# Editing an antibody Fv against a DUF2188 domain

The target is a DUF2188 domain-containing protein from Eubacteriales, and the sequence shown may be just one domain of it.

Target sequence: MNREYAVYTEDAKIDGIYDNDQMDWFTDYKEAKDFAITKAKEEGTAVYLSEVDDGDFSDRPEVY

Starting binder: VH: QVQLVQSGAEVKKTGSSVKVSCKASGYTFTQILMHWVRQAPGQALEWMGHFNPYESIAKYNDKFKGRVTLTVDRSMSTAYMELSSLRSEDTAMYYCKTDLGRSSYWGQGTMVTVSS VL: DIVMTQSPDSLAVSLGERATINCKSSQSLLKSLFSSDRLTWYQQKPGQPPKLLIYWGSTRASGVPDRFSGSGSGTDFTLTISSLQAEDVAVYYCQNVKSVPRTFGQGTKVEIK

The starting Fv covers an acidic stretch from Asp15 to Trp25, mostly loop running into a strand, and reaches a helix bearing Phe35, Lys39 and Glu43. Binder residues are marked VH or VL, and unmarked residues are the target's. Numbering is sequential along each chain rather than following an antibody scheme.

Nothing here is measured in a lab: both the structures and the outcomes are computed. Each step edits the template, meaning the best design so far, and is compared with it.

## Step 1: VL Val97Ile

Does VL Val97Ile, in CDR-L3, make a better binder than the template?

Result: No, the two are predicted to be on par. Like valine, isoleucine rests against Asp21 and hydrogen-bonds to Gln22 through its backbone, so the extra carbon finds no new partner. The template stays.

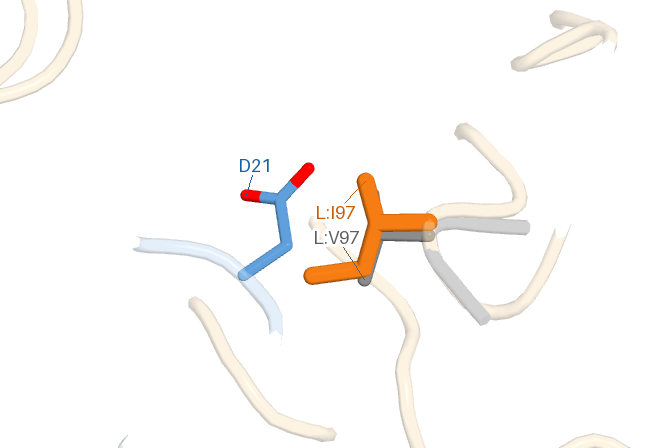
VL Val97Ile beside target Asp21, with the old side chain gray, the new one orange and the target's residues blue. Only one of the repeated predictions is pictured each time, with dashes for its possible hydrogen bonds; some don't hold up in repeat predictions, and the text doesn't count them.

## Step 2: VL Leu33Phe

Is VL Leu33Phe, in CDR-L1, a favorable edit?

Result: It is neutral for predicted binding. The ring keeps leucine's contacts with Thr9 and Glu43 and also reaches Lys39 and Val47. However, VL Arg38 loses its salt bridge to Asp24, so gains and losses may cancel. The edit is not kept.

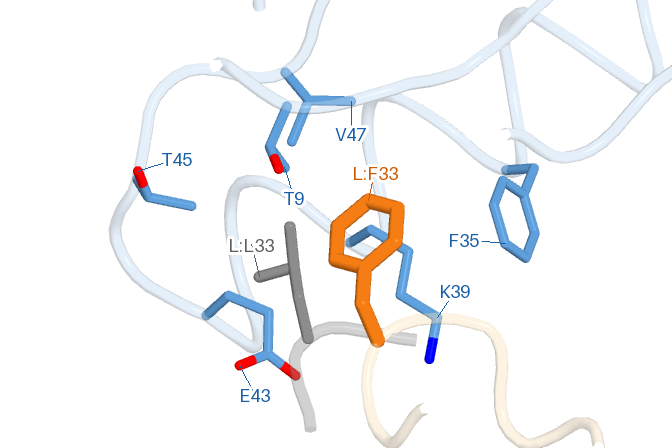
VL Leu33Phe with target Thr9, Lys39, Glu43 and Val47.

## Step 3: VH Gln31Trp and VH Gly101Ile

Are VH Gln31Trp in CDR-H1 and VH Gly101Ile in CDR-H3 bad news for binding?

Result: Yes, predicted binding suffers. In the template, VH Gln31 hydrogen-bonds to the backbone of Phe57, and the backbone of VH Gly101 bonds to Asp21's neighbor Asn20. The edited Fv cannot be placed reliably on the target, so there are no new contacts to explain the drop. Both edits are discarded.

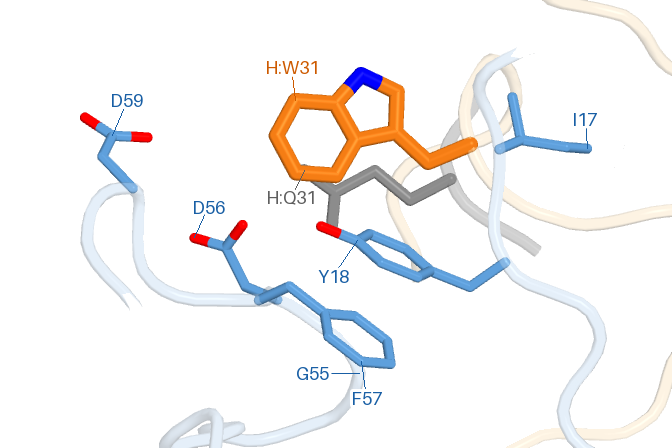
VH Gln31Trp near target Gly55, Asp56 and Phe57.

## Step 4: VH Tyr54Lys and VL Trp56Met

Do VH Tyr54Lys in CDR-H2 and VL Trp56Met in CDR-L2 make a better binder?

Result: Yes, the pair is predicted to bind better. Lysine, like tyrosine, only grazes Gly16 and Ile17, though its positive charge may suit this acidic target. Methionine keeps tryptophan's contact with Asp24 but gives up Trp25 and the hydrogen bond to the Met23 backbone. The contacts do not explain the gain, and neither edit can claim it alone. Both enter the template.

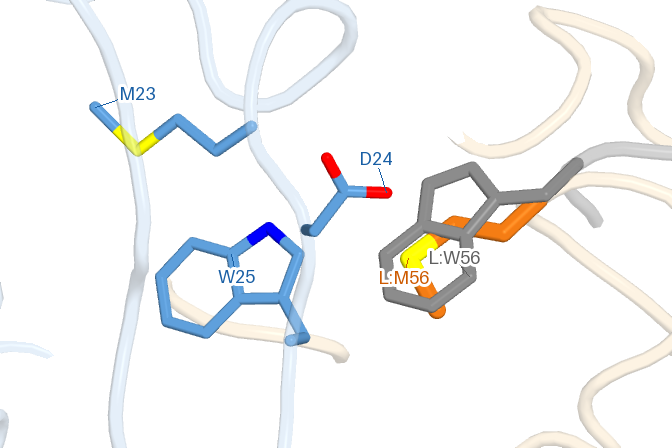
VL Trp56Met beside target Met23, Asp24 and Trp25.

## Step 5: VH Ile32Tyr and VL Met56Trp

Is it favorable to combine VH Ile32Tyr in CDR-H1 with VL Met56Trp in CDR-L2?

Result: No, the prediction is unfavorable. Where isoleucine brushes Ile17, tyrosine reaches Phe57 and bonds to the Gly55 backbone. The returning tryptophan bonds to the Met23 backbone again but lies against Asp21 instead of Asp24. Meanwhile VH Leu100 loses Gly55, and VL Ser36 loses a hydrogen bond to Asp24. The rings may be displacing useful neighbors, and the template stays.

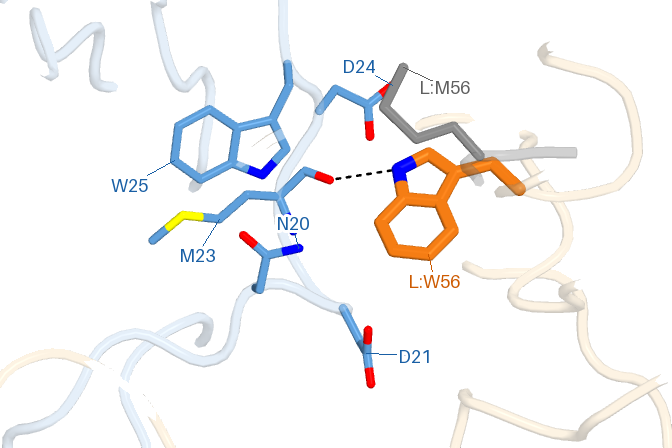
VL Met56Trp with target Asp21, Met23, Asp24 and Trp25.

## Step 6: VH Ile32Gln

Is VH Ile32Gln, in CDR-H1, bad news for binding?

Result: No, it is good news, as predicted binding rises. Isoleucine only skims Ile17, while glutamine lightly meets Asn20 and Gly55 too. An amide plausibly suits these polar loops better. The gain may also be indirect, since VH Arg102 trades packing against Glu4 for a salt bridge to Asp21. The edit joins the template.

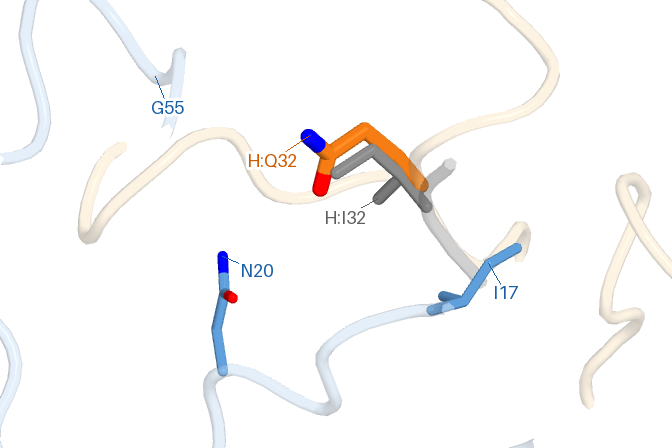
VH Ile32Gln near target Ile17, Asn20 and Gly55.

## Step 7: VL Met56Phe

Does VL Met56Phe, in CDR-L2, make a better binder?

Result: No, it is predicted to be a poorer one. Methionine now lies against Asp24 and Trp25, whereas phenylalanine shifts to Asp21, as tryptophan does in step 5. The VH Arg102 salt bridge to Asp21 also goes. A flexible chain seems to fit here better than a rigid ring, and methionine stays.

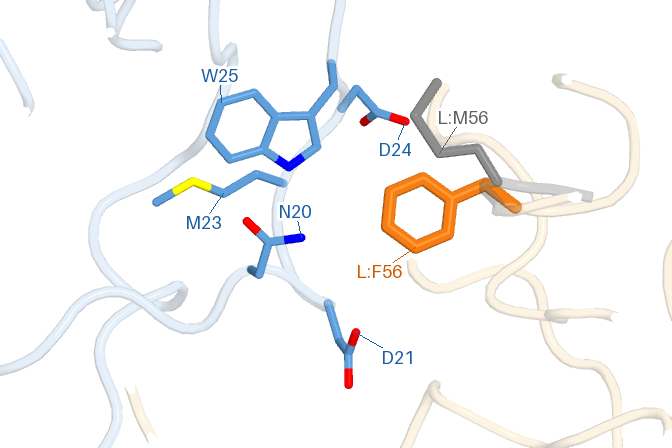
VL Met56Phe with target Asp21, Asp24 and Trp25.

## Step 8: VL Val97Ala

Is VL Val97Ala, in CDR-L3, a favorable edit?

Result: No, it is unfavorable for predicted binding. Alanine still touches Asp21 and keeps the backbone bond to Gln22, but VH Arg102 loses its bridge to Asp21. Since isoleucine is tolerated in step 1, a branched side chain may help hold that aspartate in position. Valine stays.

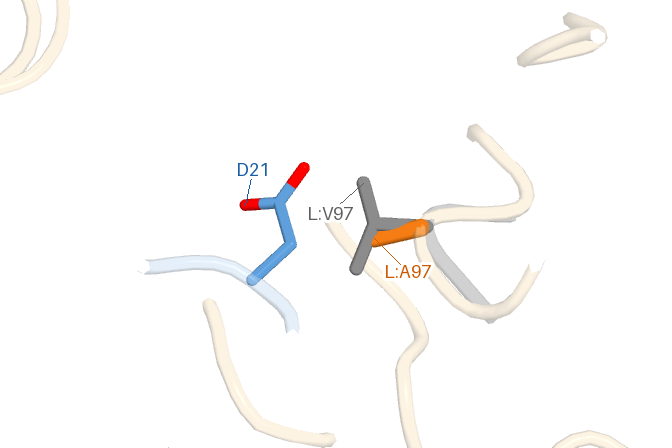
VL Val97Ala beside target Asp21.

## Step 9: VH Gln32Tyr and VH Arg102Tyr

Are VH Gln32Tyr in CDR-H1 and VH Arg102Tyr in CDR-H3 bad news for binding?

Result: Yes, predicted binding suffers badly. VH Tyr32 sits more firmly on Asn20 and Gly55 than glutamine does. VH Tyr102 keeps arginine's contact with Trp25 and adds Glu4 and Thr27, but it cannot form the salt bridge to Asp21. Losing that charge is a plausible cause, although the pair hides each edit's share. Neither is kept.

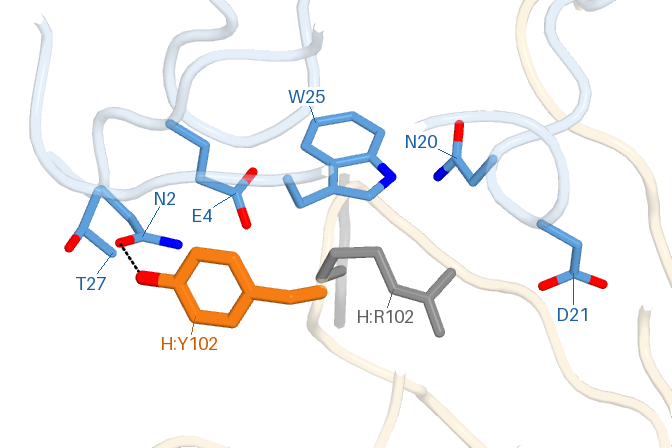
VH Arg102Tyr with target Glu4, Asp21, Trp25 and Thr27.

## Step 10: VL Ser35Leu

Does VL Ser35Leu, in CDR-L1, make a better binder?

Result: No, the prediction makes it poorer. Serine sits loosely near Asp24 and the helix, while leucine presses against Gln22, Met23 and Asp24. The added bulk may shift the whole Fv, since VH Asn52, VH Gly101 and VH Arg102 lose bonds to Ile14, Asn20 and Asp21, respectively. Serine stays.

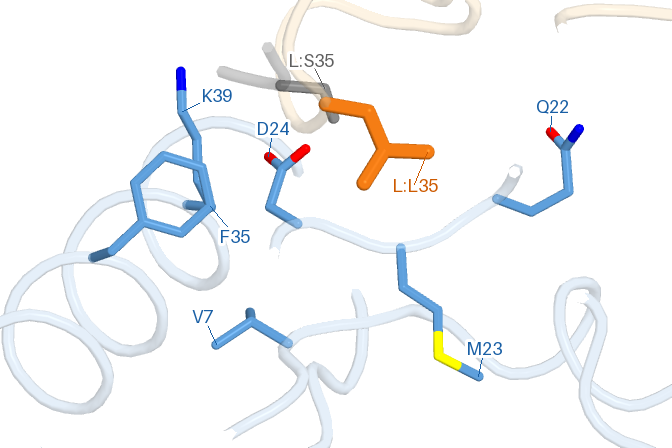
VL Ser35Leu with target Gln22, Met23, Asp24 and Phe35.

## Step 11: VL Phe34Asn

Is VL Phe34Asn, in CDR-L1, a favorable edit?

Result: No, it is predicted to be unfavorable. Phenylalanine lies along the helix at Thr38, Lys39, Glu42 and Glu43. Asparagine keeps the backbone bonds to Lys39 and Glu43 and adds a hydrogen bond to Glu42, but it loses Thr38. CDR-H3 also loses its bridge to Asp21. One new polar bond apparently cannot replace the ring's broad surface, so phenylalanine stays.

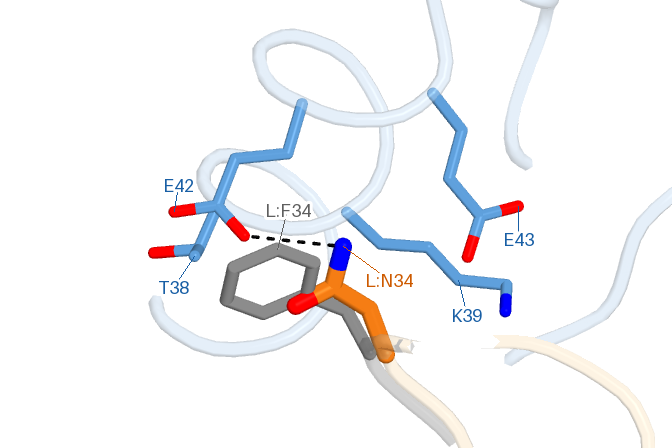
VL Phe34Asn against target Thr38, Lys39, Glu42 and Glu43.

## Step 12: VL Arg38Tyr

Is VL Arg38Tyr, in CDR-L1, bad news for binding?

Result: Yes, predicted binding falls sharply. Arginine bonds to the backbones of Asp21 and Met23 and forms a salt bridge with Asp24, whereas tyrosine merely leans on Gln22. VL Lys31 switches from Asp11 to Asp24, and VH Arg102 loses Asp21. This cluster of oxygens seems to need arginine's charge and multiple hydrogen-bond donors. The edit is dropped.

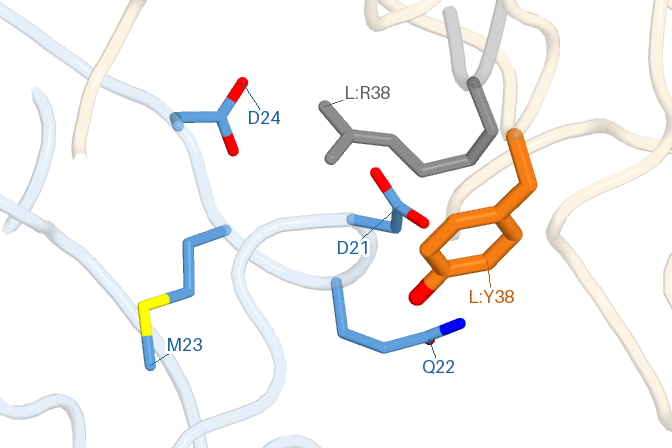
VL Arg38Tyr with target Asp21, Gln22, Met23 and Asp24.

## Step 13: VL Ser36Tyr

Does VL Ser36Tyr, in CDR-L1, make a better binder?

Result: Yes, it is predicted to be a much better one. Tyrosine gives up serine's side-chain bond to Asp24 but keeps the backbone bond, and it packs against Asp24, Phe26 and Phe35. The ring probably covers an aromatic patch between strand and helix that serine is too small to use. CDR-H3 also gains contacts with Asn2, Asn20 and Asp54. The edit enters the template.

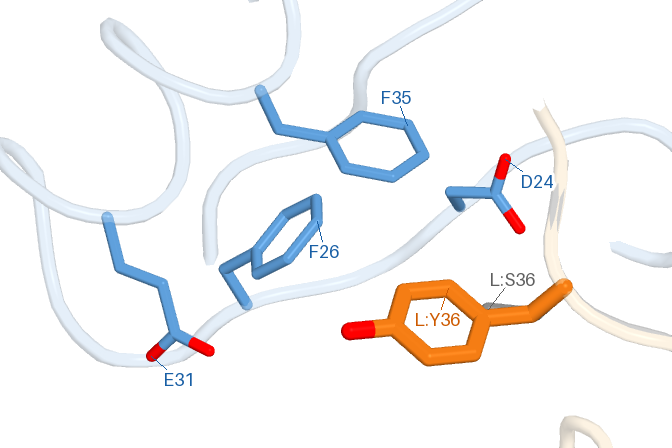
VL Ser36Tyr with target Asp24, Phe26, Glu31 and Phe35.

## Step 14: VH Asn52Met and VH Leu100Tyr

Is it favorable to combine VH Asn52Met in CDR-H2 with VH Leu100Tyr in CDR-H3?

Result: No, the prediction is strongly unfavorable. Methionine still touches Ile17 but loses asparagine's hydrogen bonds to the Ile14 and Asp15 backbones. Tyrosine keeps leucine's contacts with Asp54 and Gly55 and adds a bond to the Asp54 backbone. However, VH Gln32 loses its bond to Gly55, and VH Arg102 swaps Asp21 for Glu4. Either edit could be responsible, and neither is kept.

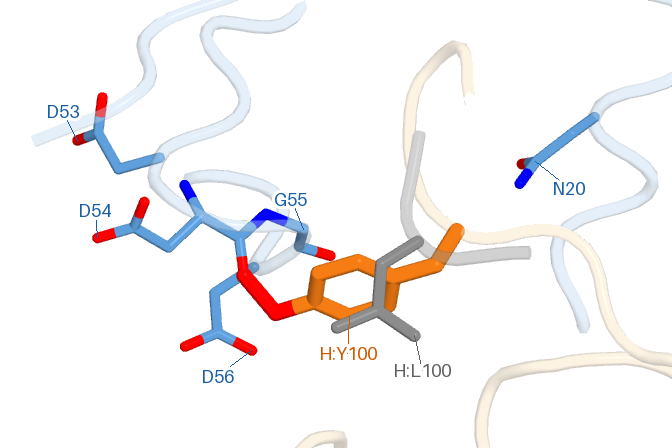
VH Leu100Tyr near target Asn20, Asp54 and Gly55.

## Step 15: VL Lys98His

Is VL Lys98His, in CDR-L3, bad news for binding?

Result: Yes, predicted binding drops. Both side chains only brush Gln22, so direct contacts explain little. VL Lys31 loses Gln22 and its salt bridge to Asp11, which suggests an indirect effect. Giving up a positive charge near an acidic target may also matter. Lysine stays.

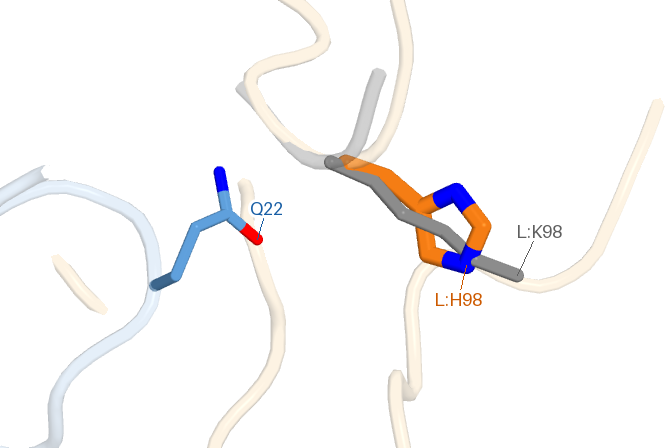
VL Lys98His beside target Gln22.

## The resulting design

The best design is the template from step 13, carrying VH Ile32Gln, VH Tyr54Lys, VL Ser36Tyr and VL Trp56Met. It is predicted to bind far better than the starting Fv, and its interface is modelled with confidence.

Final binder: VH: QVQLVQSGAEVKKTGSSVKVSCKASGYTFTQQLMHWVRQAPGQALEWMGHFNPKESIAKYNDKFKGRVTLTVDRSMSTAYMELSSLRSEDTAMYYCKTDLGRSSYWGQGTMVTVSS VL: DIVMTQSPDSLAVSLGERATINCKSSQSLLKSLFSYDRLTWYQQKPGQPPKLLIYMGSTRASGVPDRFSGSGSGTDFTLTISSLQAEDVAVYYCQNVKSVPRTFGQGTKVEIK

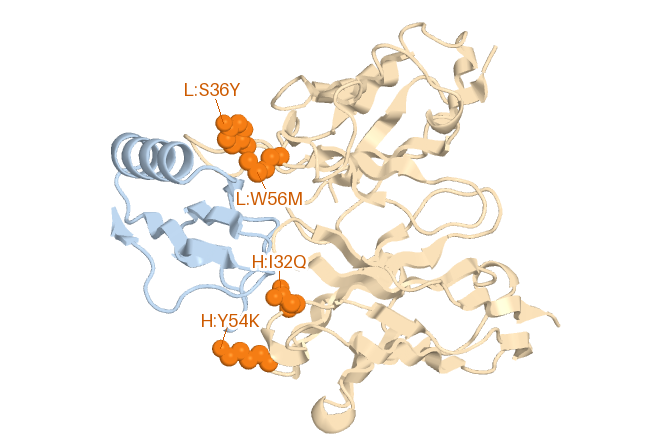
The whole final complex, with the target pale blue, the binder pale orange and the side chains that differ from the start shown as orange spheres.

## What does this target want?

The predictions favor positive charges facing the target's aspartates: VL Arg38 at Asp24, VH Arg102 at Asp21 and VL Lys31 at Asp11. The bridge to Asp21 disappears in many of the poorer designs, though it may be a sign of good fit as much as a cause.

They also favor aromatic rings in two places, VL Tyr36 on Phe26 and Phe35, and VL Phe34 along the helix. Around these, the preferred residues are a small serine at VL 35, a branched side chain at VL 97, lysine at VL 98, flexible methionine at VL 56 and polar glutamine at VH 32. VH Asn52 and VH Lys54 bond to the backbone from Ile14 to Gly16 in the final model, although neither is tested alone.

The predictions argue against replacing the interface arginines, removing the ring at VL 34, adding bulk at VL 35 or putting a ring at VL 56. Extra local contact tends not to pay when it costs hydrogen bonds and salt bridges elsewhere.